Mutating a minibinder against phage M1 long tail fiber protein Gp37

The target, Gp37 of Enterobacteria phage M1 (possibly a single domain): DGRLKINKKELENGALEKVCRLKVYTYDKVKSIKDRSVIKREVGIIAQDLEKELPEAVSKVEVDGSDVLTISNSAVNALLIKAIQEMSEEIKELKTPLFTKIARKISKYFKF

The starting minibinder, 64 residues long: NELEEKLEEALDDLIEKMKIVMRREAEAGEDEEEEEELEEEQAKAMVAFVEFRKFAKKVVKELQ

The site is a largely helical, hydrophobic surface with a polar edge. The binder's first helix lies along target I102, I106 and F110 and forms salt bridges with target K101 and K105. Its second helix runs from target K29, E42 and N73, across the nonpolar L22, L80 and M87, to F99. All structures and outcomes here are model predictions, not experimental findings.

Round 1. M22F + E35S + R53Y is predicted to stabilize the complex and becomes the best design so far. Binder F22 keeps methionine's contact with target F110 and adds I81, while the backbone of S35, in the binder's loop, hydrogen-bonds to target N73. Binder Y53 retains arginine's packing against target L16, C20 and M87 and gains a hydrogen bond to E90. Tyrosine plausibly suits this partly polar patch, but the credit cannot be divided among the mutations.

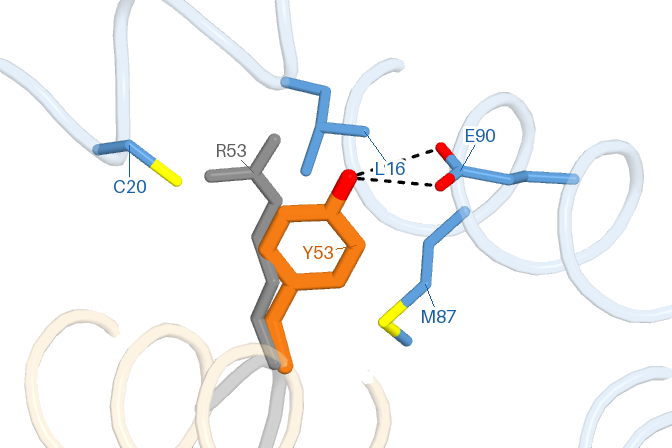
R53Y, with the old side chain gray, the new one orange, and target L16, C20, M87 and E90 blue. These views use one predicted model apiece and draw its polar contacts as dashes; the text goes by what most predictions agree on, which may be fewer bonds.

Round 2. E36D + V47A is computed to be slightly unfavorable and is dropped. Binder D36 keeps the salt bridge to target K29 and stays near the like-charged target E42, and binder A47 still touches target V24. Both side chains are shorter, but the contacts do not explain the decline.

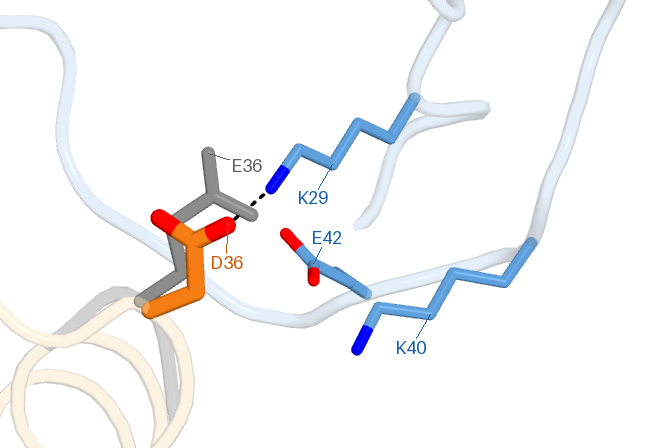
E36D beside target K29, K40 and E42.

Round 3. M46W + Y53K is predicted to destabilize the complex, so neither is kept. Binder M46 rests on target L22, I45 and L80, and tryptophan also reaches V19, V24, V76 and L79. Binder K53 loses tyrosine's hydrogen bond to target E90, and hydrogen bonds to target V43 and N73 disappear elsewhere. The bulky indole may shift the helix, though losing tyrosine could matter as much.

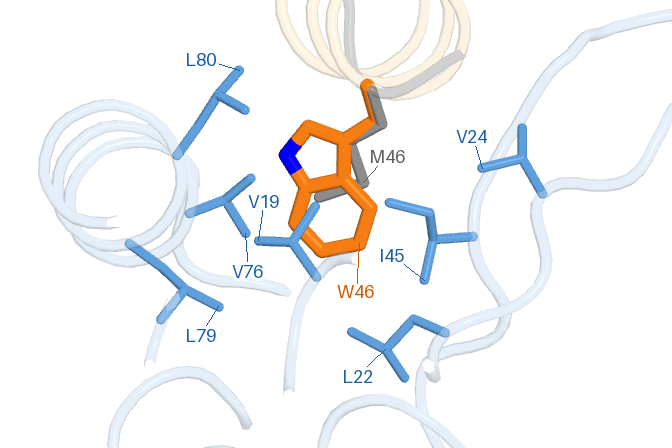
M46W among target V19, L22, V24, I45, V76, L79 and L80.

Round 4. For E40Q + V50A, the computed effect is unfavorable, and the pair is discarded. Binder Q40 removes a negative charge near target E42, but here loses the hydrogen bond to the target V43 backbone. Binder A50 gives up valine's glancing contact with target V19 and C20. Either loss might outweigh the relief of repulsion.

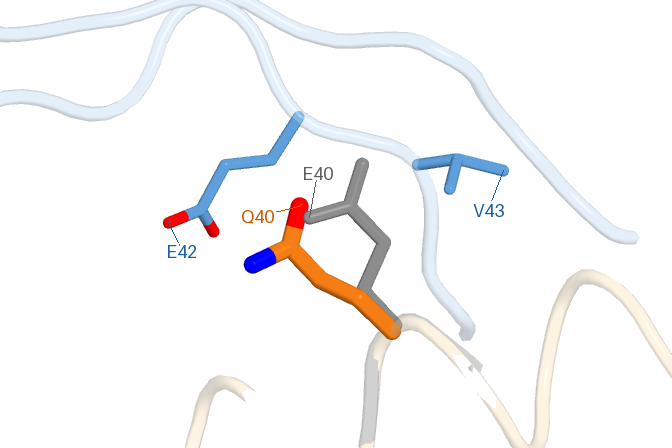
E40Q next to target E42 and V43.

Round 5. E39Q leaves predicted stability about the same and is not adopted. Glutamate leans against target I71, whereas glutamine hydrogen-bonds to that residue's backbone and to target N73. Binder Q42 meanwhile loses packing and a hydrogen bond with target N73, so the gains and losses may cancel.

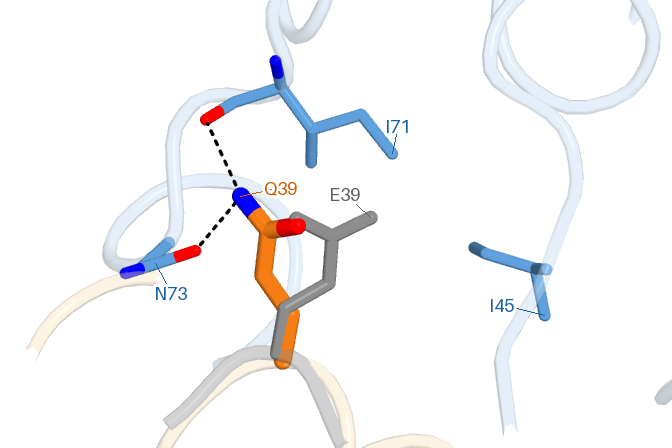
E39Q with target I45, I71 and N73.

Round 6. E40Q + F49M is predicted to stabilize the complex slightly, and both are carried forward. This time binder Q40 sheds the charge while keeping its bond to the target V43 backbone. Binder M49 stays on target A83, I84 and M87, trading L16 and V19 for L80; a flexible chain may settle more easily here than a ring. Glutamine at 40 thus seems tolerable, which casts some suspicion on V50A in round 4.

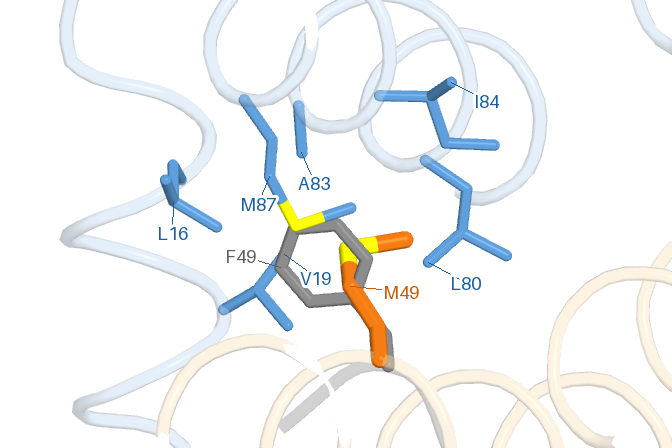
F49M among target L16, V19, L80, A83, I84 and M87.

Round 7. E36R + F52Y is computed to be roughly neutral, and the best design so far stands. Binder R36 forms a salt bridge with target E42 instead of K29, but now sits near the positive target K29 and K40. Either charge apparently meets both attraction and repulsion here. Binder Y52 holds on to target M87 and I102 but loses I91.

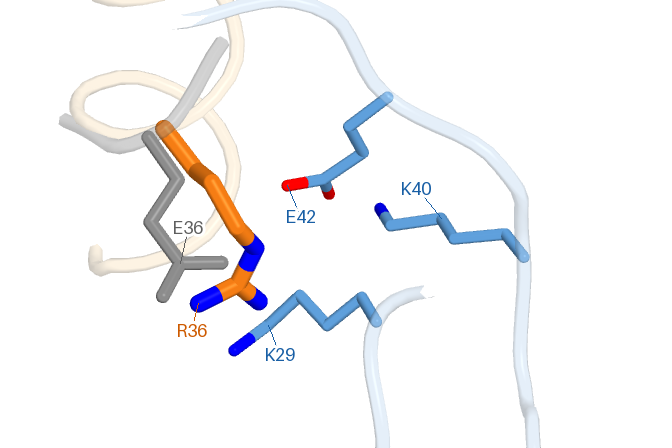
E36R near target K29, K40 and E42.

Round 8. E33Q + E39W + A56V is predicted to destabilize the complex and is set aside. Binder Q33 loses glutamate's hydrogen bond to target S74. Binder W39 extends beyond target I71 to I45 and L50, while binder V56 packs against target I91 and F99, the latter only grazed by alanine. The salt bridge to target K29 and the hydrogen bond to target V43 also vanish, suggesting that the added packing does not repay the polar losses.

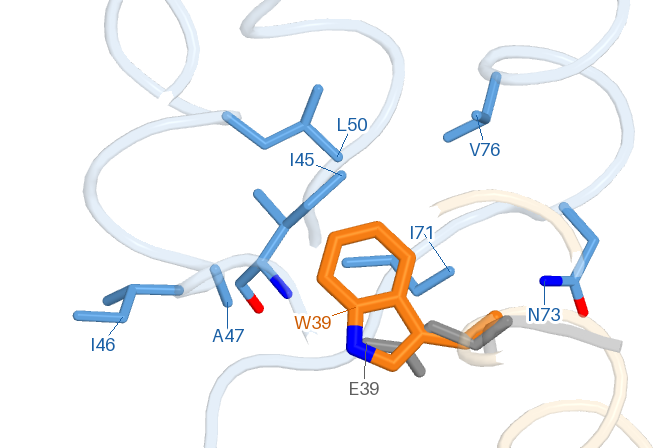
E39W with nearby target residues, including I45, L50, I71 and N73.

Round 9. V21Q + E36W + F52I is computed to be strongly unfavorable and is rejected. Beforehand, binder V21 brushes target N77, binder E36 pairs with target K29, and binder F52 lies against target M87, I91 and I102. The mutant cannot be placed reliably on the target, so there are no new contacts to explain the result.

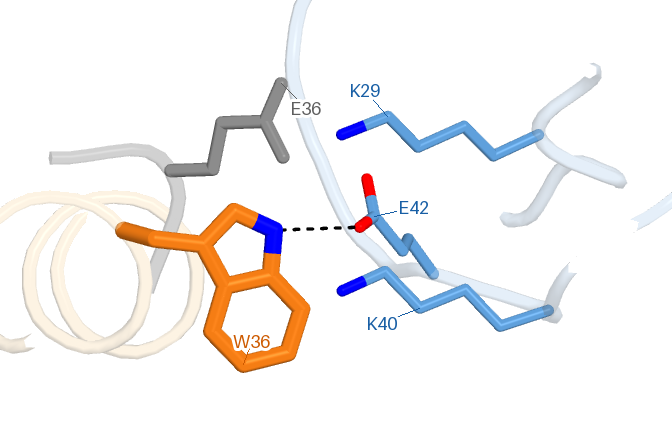
E36W and target K29, K40 and E42.

Round 10. With L38Y + M46Y, a large destabilization is predicted, and neither is retained. Binder Y38 touches target N73, as leucine does. Binder Y46 hydrogen-bonds to the backbones of target V19 and L22 and gains V24, but leaves I45. Elsewhere, binder M18 loses target L80 and binder S35 loses its bond to target N73. As in round 3, a ring at 46 may disturb how the binder sits.

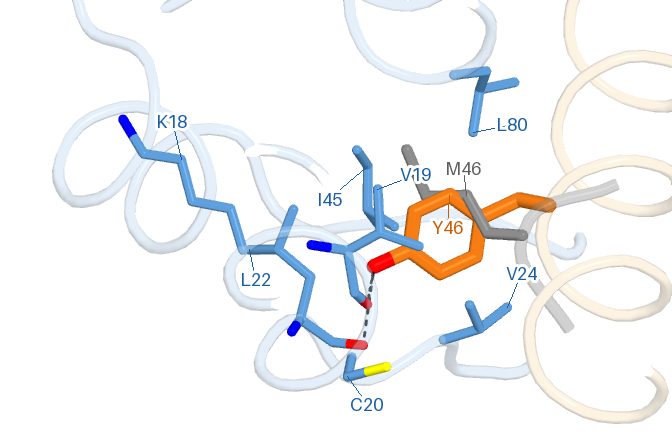
M46Y amid target residues including V19, L22, V24, I45 and L80.

Round 11. E25P + E36W is computed to be unfavorable and goes no further. Binder P25 loses the hydrogen bond to target N77, and proline, lacking a backbone NH, may distort the first helix. Binder W36 lies against target K29 but cannot replace glutamate's salt bridge. Either change could be responsible.

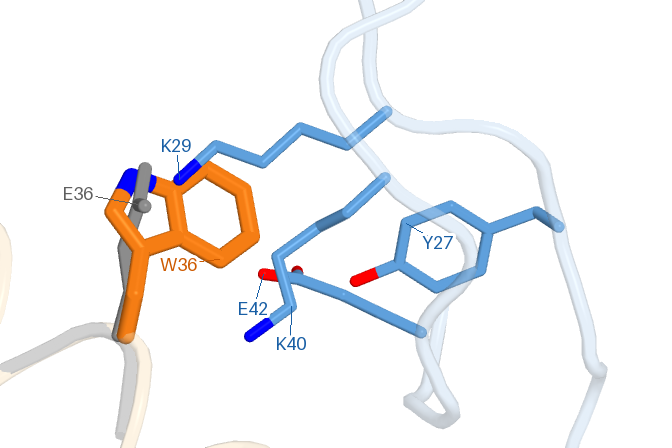
E36W alongside target Y27, K29, K40 and E42.

Round 12. M46W + M49W is predicted to destabilize the complex greatly, so both methionines stay. Together they cover a hydrophobic stretch that includes target L22, I45, L80, I84 and M87. The mutant has no trustworthy modelled arrangement, so crowding by the large indoles is plausible but only an inference.

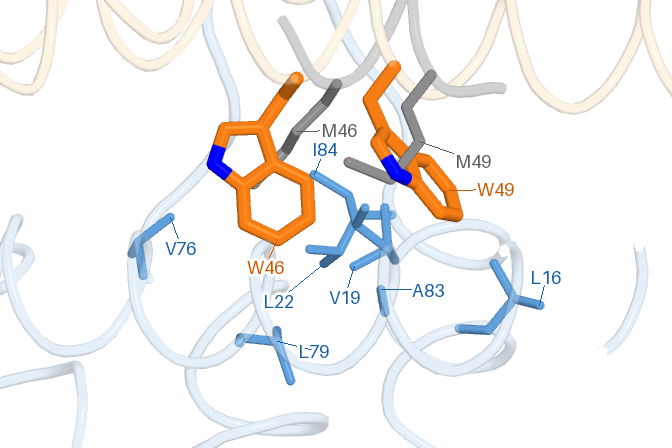
M46W + M49W with target L16, V19, L22, V76, L79, A83 and I84.

Round 13. A56F is computed to be slightly favorable and joins the best design so far. Where alanine scarcely reaches target F99, phenylalanine packs against target E90, I91, L94 and F99. Binder K57 also gains a salt bridge to target E90, although binder V60 loses target L94. This mutation comes alone and so earns the credit, probably by filling unused hydrophobic space.

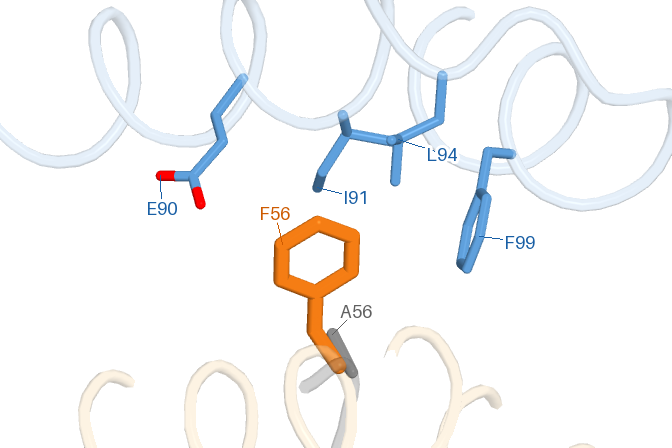
A56F beside target E90, I91, L94 and F99.

Round 14. F22W + V47I is predicted to destabilize the complex and is left out. Binder W22 keeps target F110 but loses I81, while binder I47 simply retains valine's contact with target V24. The hydrogen bond from binder Q42 to target N77 also goes. The extra bulk finds no new partners and may spoil the fit.

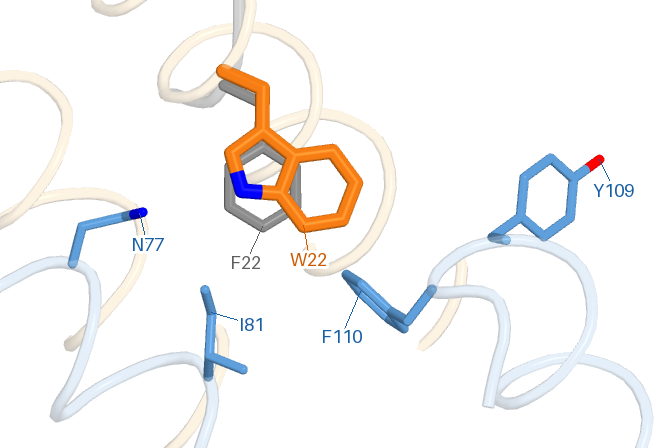
F22W near target N77, I81, Y109 and F110.

Round 15. For K19M + E25T, the computed effect is slightly favorable, and both are kept. Binder K19 lies on target Y109, whereas the uncharged methionine moves to target F110. Binder T25 preserves the hydrogen bond to target N77, and binder loop residues E33 and E34 gain hydrogen bonds to target N73 and T70, respectively. Nonpolar packing or a better seated loop could account for the gain.

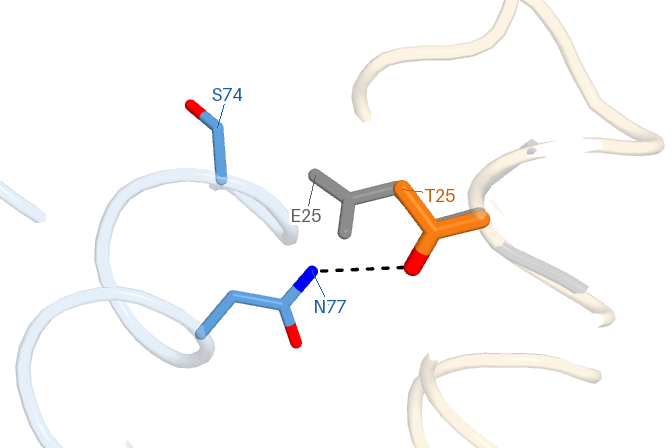
E25T with target S74 and N77.

The best design overall comes from round 15: NELEEKLEEALDDLIEKMMIVFRRTAEAGEDEEESEELEQEQAKAMVAMVEFYKFFKKVVKELQ

It carries K19M + M22F + E25T + E35S + E40Q + F49M + R53Y + A56F. Together these are predicted to stabilize the complex greatly relative to the start, and the interface is modelled with confidence.

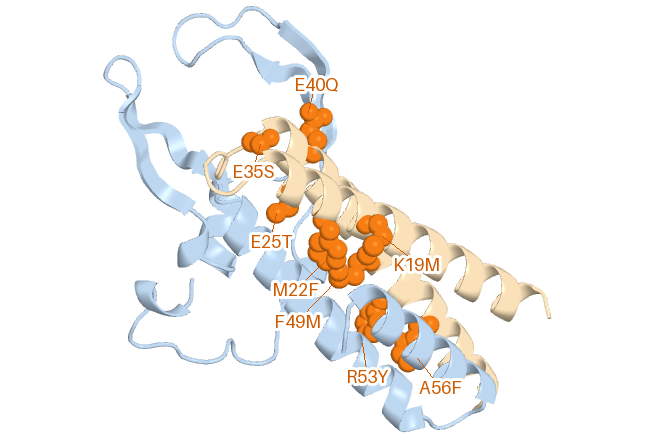
The final complex, with the target pale blue, the binder pale orange, and side chains that differ from the start as orange spheres.

Against this target, the predictions favor a hydrophobic binder face with side chains sized to each site. Flexible methionines at binder 46 and 49 cover the center, around target L80. Aromatic residues suit the flanks: binder F22 against target I81 and F110, binder F52 and F56 around target I91, and binder Y53 with its hydroxyl toward target E90. Binder L11, I15 and M18 and the salt bridges from binder E8 and D12 also line the interface, though no round tests them.

At the polar edge, the predictions favor hydrogen bonds from binder T25 and Q42 to target N77, from binder Q40 to the target V43 backbone, and from the binder's loop to target T70, N73 and S74. Binder position 36 appears to accept a long side chain of either charge.

The predictions argue against large rings at binder 46, tryptophan at 22, 36, 39 or 49, proline at 25, and smaller side chains at 50 or 52. Each of these is seen only alongside other mutations, so the individual warnings are tentative. Extra bulk looks most useful where a small residue leaves a hydrophobic gap, as at binder 56.